# Nanobody variants against cytochrome c oxidase assembly factor 6

The target is an arthropod homolog of cytochrome c oxidase assembly factor 6, and the binder is a 120-residue nanobody.

Target sequence: MSFPNKKARQACWRARDNYWLCLDQNQDEVSPCEAMRDIFEKMCPSTWVKHFDRKRDYEKFKNKILNEGIDPLDTRENK

Starting nanobody: EVQLVESGGGLVQAGGSLRLSCAASGFTGPVLVTDWYRQAPGKQRVVVASIYSDGNINYSNSVKGRFTISRDNAKNTVYLQMNSLKPEDTAVYYCAAIEEIGPKVYILYWGQGTQVTVSS

Predicted starting complex, target first:
Amino acid sequence: MSFPNKKARQACWRARDNYWLCLDQNQDEVSPCEAMRDIFEKMCPSTWVKHFDRKRDYEKFKNKILNEGIDPLDTRENK
Amino acid sequence: EVQLVESGGGLVQAGGSLRLSCAASGFTGPVLVTDWYRQAPGKQRVVVASIYSDGNINYSNSVKGRFTISRDNAKNTVYLQMNSLKPEDTAVYYCAAIEEIGPKVYILYWGQGTQVTVSS
Repeated sequence: MSFPNKKARQACWRARDNYWLCLDQNQDEVSPCEAMRDIFEKMCPSTWVKHFDRKRDYEKFKNKILNEGIDPLDTRENK
Repeated sequence: EVQLVESGGGLVQAGGSLRLSCAASGFTGPVLVTDWYRQAPGKQRVVVASIYSDGNINYSNSVKGRFTISRDNAKNTVYLQMNSLKPEDTAVYYCAAIEEIGPKVYILYWGQGTQVTVSS
């Protein structure tokens, strides 16, 4: 995955960060963040959008387990 | 059964080097990320390096430029090359991995840890 130049990469990453901040402030609800989502999809290549969506999912799963101080073999879903 | 087994820890003088290995077995689904964490005495476990399934790599600021994470897919092993070691790098080092076993369904696995001690 690559970008045509550094400014394009930075614009995509800023749009991602703004969208993720909105999700953090709205309990991962997409509805109040649709404007930021639209910008994120426009500024990033579609393969990067998919990559970042998956990364947010499993990073939140990982952080939940670490914050709970538990290694739960039975915790399988991040919803 | 999934297993992650760390090795390569030990006692080393400041400025020295060690290479840690995390040998993996038993995964049935894709592994999305493998991390190295460390836990110093009396402190919380923190991530120092990550290697993602797409080959993307991240380092914490405290190890950037000194540590290198790499992967050998043929051996199912992730490495952490640790150079220019400092006494503050003393910790138990853990590998961890996230397996995706279904759409948005993940399991986090931990190794047993390997002790790294850096003497001044």

The site is a mostly helical surface running from target Trp48 to Leu66, together with residues near the C-terminus, from Thr75 to Lys79. Numbering is sequential along each chain and follows no antibody scheme. All structures and binding effects here come from computed models of the complex, with nothing measured. Each trial makes substitutions in the working design, the best nanobody up to that point.

## Trial 1

Leu32 to Gly in CDR1 accompanies Tyr52 to Asn, Asn56 to Phe and Asn58 to Asp in CDR2. The starting nanobody cannot be placed reliably, so the old contacts are unknown.

With these substitutions, predicted binding goes up, and all four enter the working design. Gly32 grazes target Arg54 and Tyr58, Asn52 hydrogen-bonds to target His51, Phe56 rests on target Trp48 and His51, and Asp58 forms a salt bridge with target Lys55. Covering aromatic surface beside a charge pair plausibly anchors CDR2, though no single change can be credited.

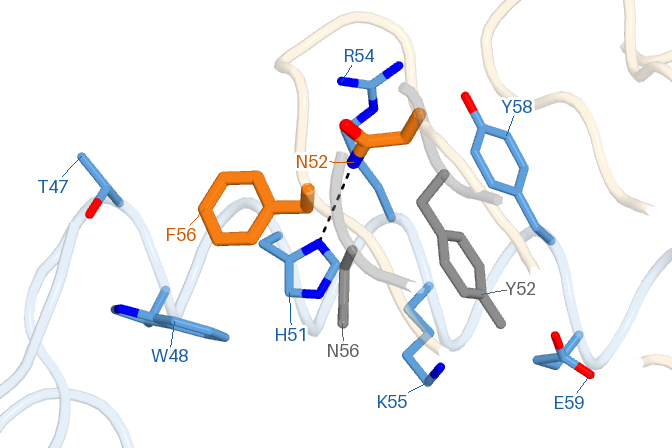
Tyr52 to Asn and Asn56 to Phe, with old side chains gray, new ones orange, and target residues including Trp48, His51 and Lys55 blue. Only one of the repeated predictions is pictured each time, with dashes for its possible hydrogen bonds; only those that persist from model to model count as bonds in the text.

## Trial 2

The substitutions are Asp35 to Tyr, Phe56 to Tyr, Asp58 to Tyr and Ile98 to Pro. The aspartates pair with target Lys62 and Lys55 respectively, Phe56 covers target Trp48 and His51, and Ile98 in CDR3 sits against target Tyr58, Phe61 and Lys62.

The variant's predicted effect is to reduce binding sharply, and it is dropped. No reliable pose emerges. Removing both charges and constraining the CDR3 backbone with proline could each contribute.

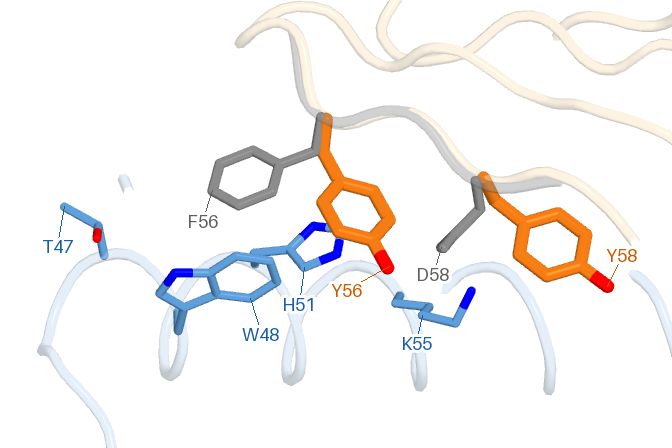
Phe56 to Tyr and Asp58 to Tyr, overlaid on the earlier pose beside target Trp48, His51 and Lys55.

## Trial 3

Phe56 to Asn comes with Ile98 to Leu and Pro103 to Asp. Phe56 and Ile98 lie against the target's aromatic residues, while Pro103 in CDR3 has no consistent partner.

With these changes present, modelled binding appears diminished, and the working design stands. The variant's placement is uncertain. A small polar asparagine may cover target Trp48 poorly, but its effect is not isolated.

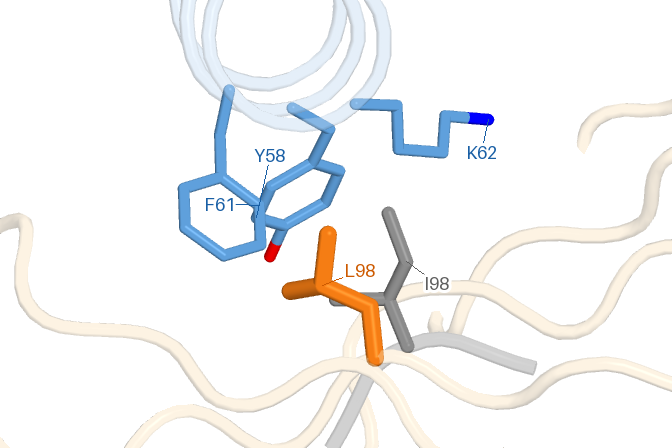
Ile98 to Leu, with target Tyr58, Phe61 and Lys62.

## Trial 4

Asp35 to Gln and Asp58 to Leu replace the partners of target Lys62 and Lys55. Ile107 to Leu alters a CDR3 residue that brushes target Phe61.

Against the working design, the predicted outcome is a large loss, and nothing is kept. The model finds no dependable arrangement, possibly because neutral side chains cannot balance the lysines' charges.

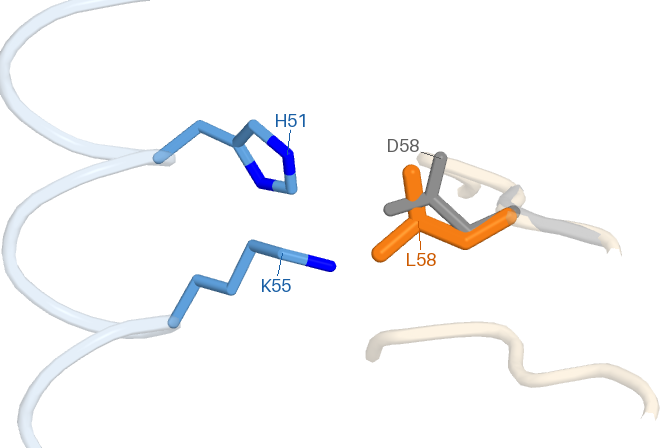
Asp58 to Leu, overlaid on the earlier pose beside target His51 and Lys55.

## Trial 5

CDR3 receives Glu100 to Trp, Pro103 to Tyr and Lys104 to Asp. Glu100 lightly contacts target Arg54 and Tyr58, Pro103 makes no lasting contact, and Lys104 pairs with target Asp57.

Carrying these, the nanobody is predicted to bind far more weakly, so it is set aside. Its contacts cannot be assigned. The aspartate may repel target Asp57, and tryptophan may be too bulky.

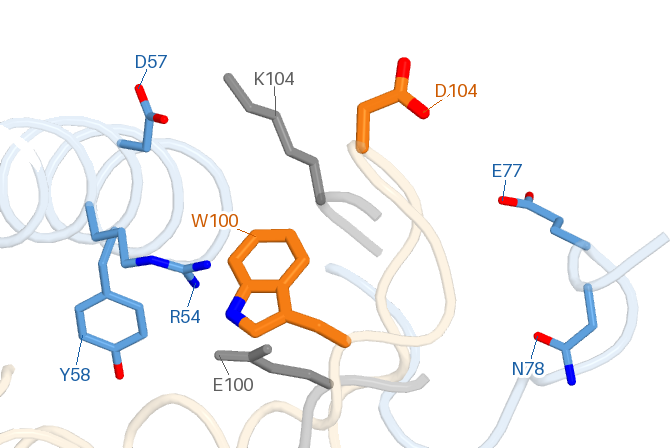
Lys104 to Asp and Glu100 to Trp, with target Arg54, Asp57 and Tyr58.

## Trial 6

Phe56 to Asp and Asp58 to Thr alter CDR2 where it meets target Trp48, His51 and Lys55. In CDR3, Lys104 to Arg changes the partner of target Asp57, and Tyr106 to Thr replaces a ring lying across target Asp57, Tyr58 and Phe61.

These substitutions send predicted binding far down, and none is retained. Without a trustworthy pose, lost aromatic packing and a lost charge pair are only plausible causes.

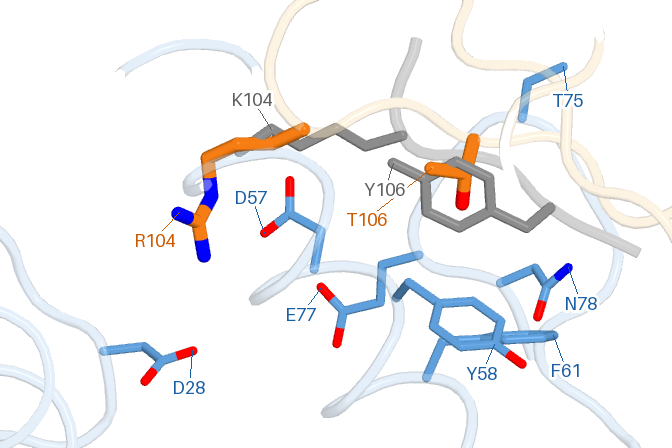
Lys104 to Arg and Tyr106 to Thr, with target Asp57, Tyr58 and Phe61.

## Trial 7

Asp54 to Glu lengthens a CDR2 side chain that forms a salt bridge with target Arg54.

The variant does essentially nothing to predicted binding, and the working design keeps Asp54. Glutamate makes the same bridge, suggesting that the flexible arginine accommodates either length.

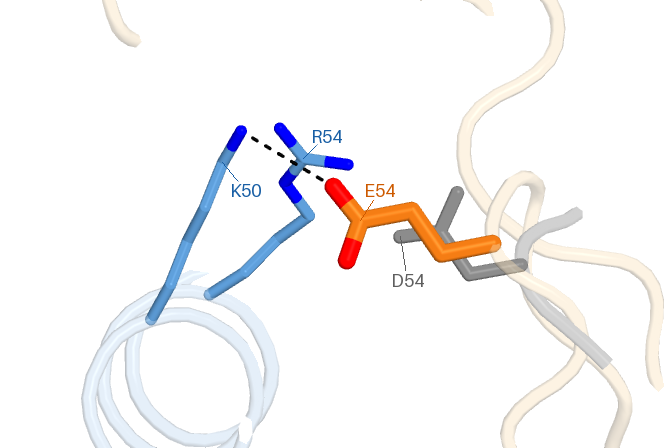
Asp54 to Glu, with target Lys50 and Arg54.

## Trial 8

Asn52 to Gln, Phe56 to Ile and Pro103 to Lys come together. Asn52 hydrogen-bonds to target His51, Phe56 covers target Trp48 and His51, and Pro103 lacks a regular partner.

In their presence, modelled binding appears enhanced, and this becomes the working design. The pose shifts. Gln52 keeps the hydrogen bond and adds packing against target His51, Lys55 and Tyr58, while Ile56 meets target Met1, Trp48 and His51. Binder Asp54 now rests against target His51 and hydrogen-bonds to it, and Lys103 finds no stable contact. A closer CDR2 fit may explain the combined gain.

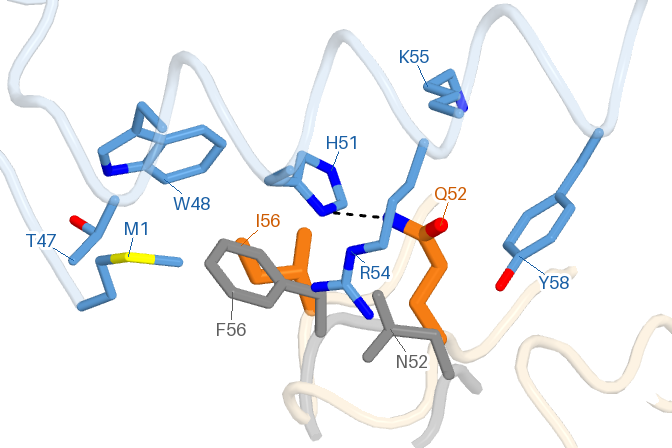
Phe56 to Ile and Asn52 to Gln, with target Trp48, His51, Lys55 and Tyr58.

## Trial 9

Ile56 to Phe puts a ring back at the position facing target Met1, Trp48 and His51.

The computed outcome is a loss of binding, so Ile56 stays. Phenylalanine keeps those partners and adds target Thr47, but binder Gln52 loses its packing against target Lys55, and binder Asp54 loses target His51. The larger ring seems to disturb its neighbours' fit.

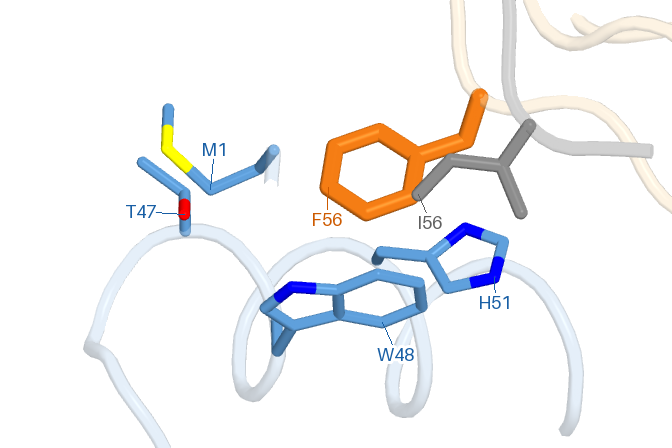
Ile56 to Phe, with target Met1, Thr47, Trp48 and His51.

## Trial 10

Ile56 to Phe is combined with Asp58 to Glu, Val105 to Gly and Ile107 to Ala. Ile56 sits by target Trp48, Asp58 pairs with target Lys55, Val105 in CDR3 has no settled contact, and Ile107 skims target Phe61.

Carrying these, the nanobody is expected to be a weaker binder, and it is not adopted. Phe56 covers target Trp48 and His51, and the other changed positions keep their roles. Binder Gln52 again loses its packing against target Lys55, so phenylalanine alone could account for the decline.

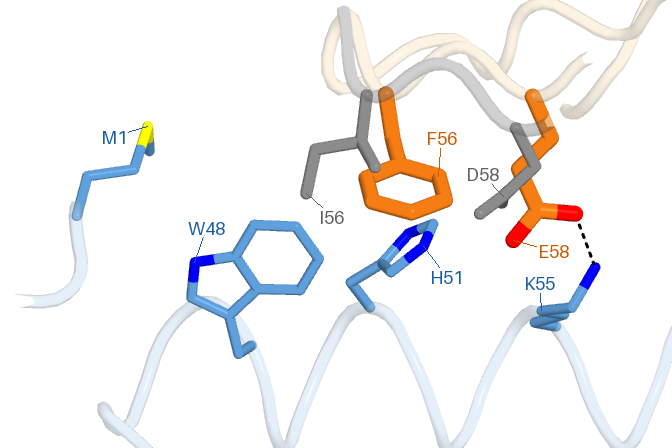
Ile56 to Phe and Asp58 to Glu, with target Trp48, His51 and Lys55.

## Trial 11

Gly32 to Val adds a branched side chain where CDR1 just reaches target Tyr58.

With this substitution, predicted binding falls steeply, and Gly32 remains. No convincing pose survives. The faint original contact does not explain this, but the loop may need glycine's small size or backbone freedom.

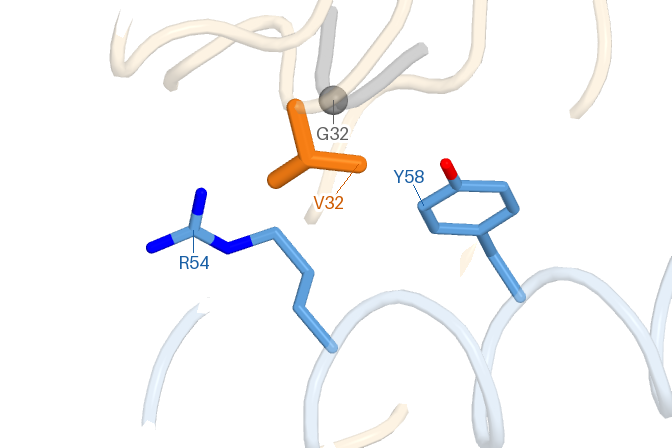
Gly32 to Val, with target Arg54 and Tyr58.

## Trial 12

Tyr106 to His changes the CDR3 ring that spans target Asp57, Tyr58 and Phe61.

Its predicted effect is to reduce binding greatly, so Tyr106 is kept. The pose moves, histidine reaches only target Tyr58 and Phe61, and binder Gln52 no longer packs against target Lys55. Tyrosine's broader, less polar ring probably helps seat the whole nanobody.

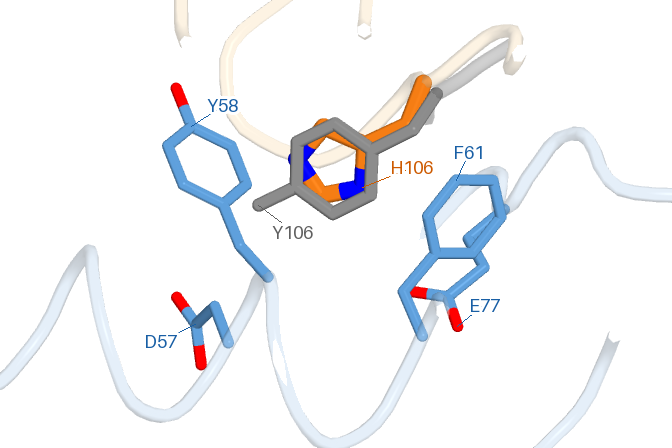
Tyr106 to His, with target Asp57, Tyr58 and Phe61.

## Trial 13

The substitutions are Asp35 to Ser, Ser53 to Lys, Asp54 to Pro and Ile56 to Val. Asp35 pairs with target Lys62, Ser53 and Asp54 hydrogen-bond to target Arg54 and His51 respectively, and Ile56 contacts target Met1, Trp48 and His51.

With these present, modelled binding appears greatly diminished, and the working design is unchanged. The variant has no credible placement. Lost polar partners, or a new positive charge near target Arg54, could be responsible.

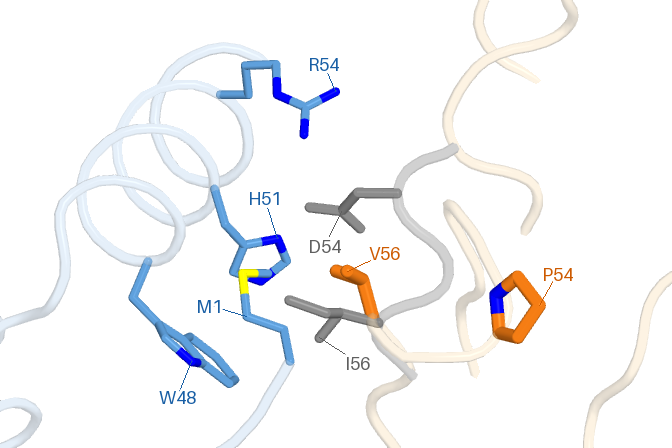
Ile56 to Val and Asp54 to Pro, overlaid on the earlier pose beside target Trp48, His51 and Arg54.

## Trial 14

Ile56 to Asn and Ile107 to Ser put polar groups where hydrocarbon meets target Trp48 and Phe61 respectively. Asp58 to Asn and Lys104 to Arg alter the partners of target Lys55 and Asp57.

The predicted outcome is a heavy loss, and the set is discarded. The pose is unresolved, perhaps because CDR2 gives up both hydrophobic cover and a negative charge.

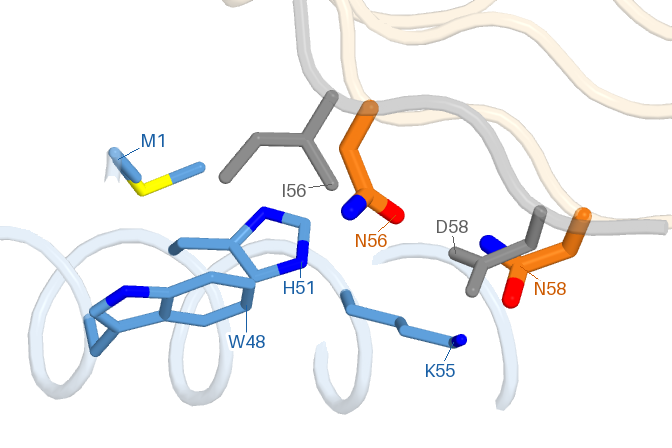
Ile56 to Asn and Asp58 to Asn, with target Trp48, His51 and Lys55.

## Trial 15

Gln52 to Tyr returns this CDR2 position to its starting residue. Glutamine hydrogen-bonds to target His51 and lies against target His51, Lys55 and Tyr58.

Carrying tyrosine, the nanobody is predicted to bind more strongly and becomes the working design. Tyr52 packs against the same residues without the hydrogen bond, suggesting that a broad, rigid ring is worth more here than that polar link.

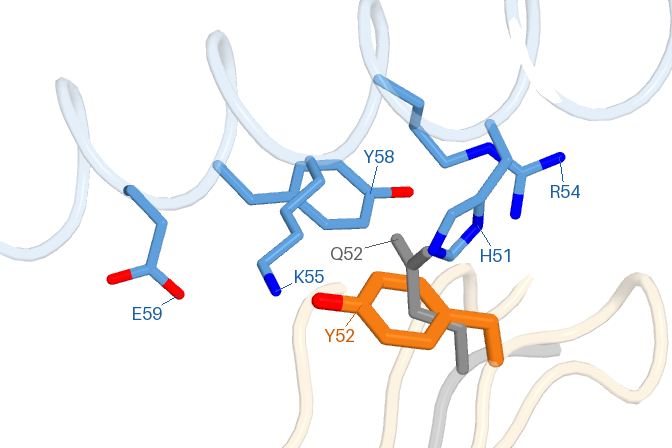
Gln52 to Tyr, with target His51, Lys55 and Tyr58.

## Trial 16

Val33 to Phe, Asp35 to Tyr and Ile98 to Phe add rings to CDR1 and CDR3. Val33 leans on target Tyr58, Asp35 pairs with target Lys62, and Ile98 contacts both of those and target Phe61.

These substitutions take predicted binding far down and are not carried forward. No clear pose results. Crowding and the missing salt bridge are both possible reasons.

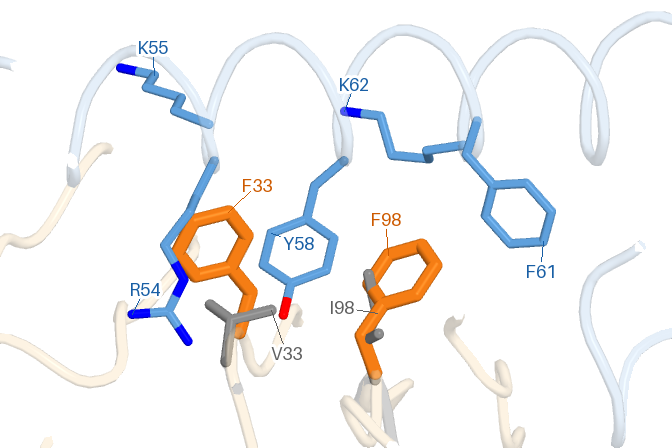
Ile98 to Phe and Val33 to Phe, with target Tyr58, Phe61 and Lys62.

## Trial 17

Val33 to Ile accompanies Lys104 to Asn and Ile107 to Met. Val33 touches target Tyr58, Lys104 bridges to target Asp57, and Ile107 now rests on target Arg76.

The variant's computed effect is to reduce binding, so the working design holds. Ile33 retains its partner, Met107 moves to target Leu73, and Asn104 only grazes target Asp57 and Asn78. The broken salt bridge is a likely cause, though it is not tested alone.

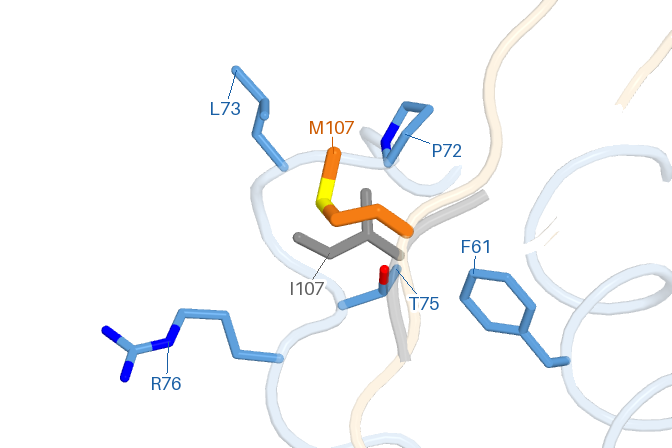
Ile107 to Met, with target Phe61, Leu73 and Arg76.

## Trial 18

Ile56 to Tyr replaces the aliphatic side chain lying on target Trp48 and His51.

In its presence, predicted binding appears diminished, and Ile56 is retained. Tyrosine keeps that packing and hydrogen-bonds to target Thr47, but binder Asp54 loses its hydrogen bond to target His51. As with phenylalanine, a ring seems to cost the neighbouring residues more than it adds.

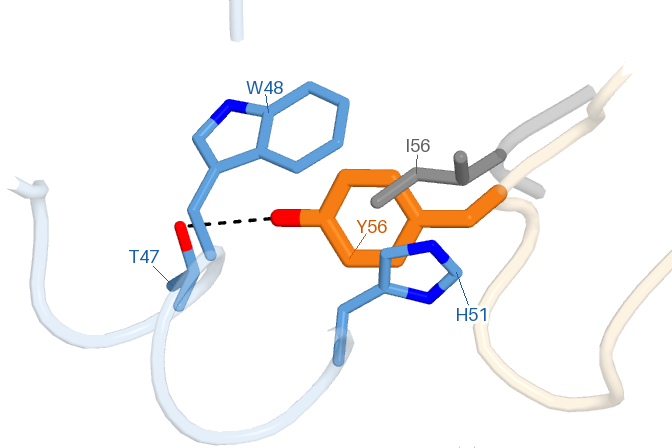
Ile56 to Tyr, with target Thr47, Trp48 and His51.

## Trial 19

Ile107 to Ala shortens the CDR3 side chain resting on target Arg76.

Compared with the working design, the predicted outcome is a wash, and Ile107 stays. Alanine merely brushes target Phe61, so the arginine contact probably contributes little.

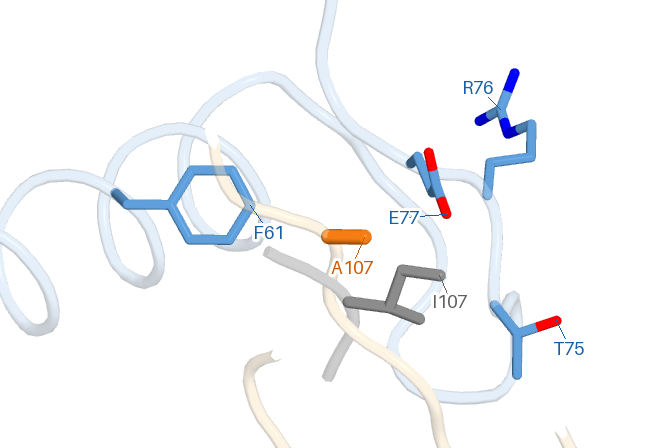
Ile107 to Ala, with target Phe61 and Arg76.

## The resulting design

The best design overall comes from trial 15: EVQLVESGGGLVQAGGSLRLSCAASGFTGPVGVTDWYRQAPGKQRVVVASIYSDGIIDYSNSVKGRFTISRDNAKNTVYLQMNSLKPEDTAVYYCAAIEEIGKKVYILYWGQGTQVTVSS

It differs from the start by Leu32 to Gly, Asn56 to Ile, Asn58 to Asp and Pro103 to Lys. Its predicted binding is far better than the start's, with moderate confidence in the interface.

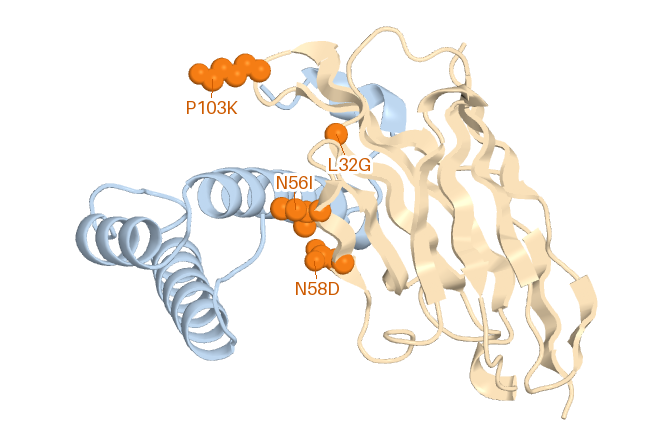
The final complex, with the target pale blue, the binder pale orange and side chains that differ from the start as orange spheres.

## What this target wants from a binder

The predictions favor well-fitted packing along the target's aromatic residues. Single substitutions support binder Tyr52 against target His51, Lys55 and Tyr58, Tyr106 across target Asp57, Tyr58 and Phe61, aliphatic Ile56 on target Trp48 and His51, and glycine at binder position 32. Binder Val33, Ile98, Leu108 and framework Trp110 extend the hydrophobic contact from target Tyr58 to Leu66.

The models also favor complementary charges, with binder Asp35, Asp58 and Lys104 facing target Lys62, Lys55 and Asp57 respectively, although that evidence comes from combined substitutions. Binder Ser53, Asp54 and Glu100 add hydrogen bonds. Glutamate at binder position 54 and alanine at 107 are tolerated where tested.

The predictions argue against valine at binder position 32, histidine at 106 and aromatic rings in place of Ile56. Less directly, they disfavor polar residues at 56, extra bulk at 33 and 98, and removing the charges at 35, 58 and 104.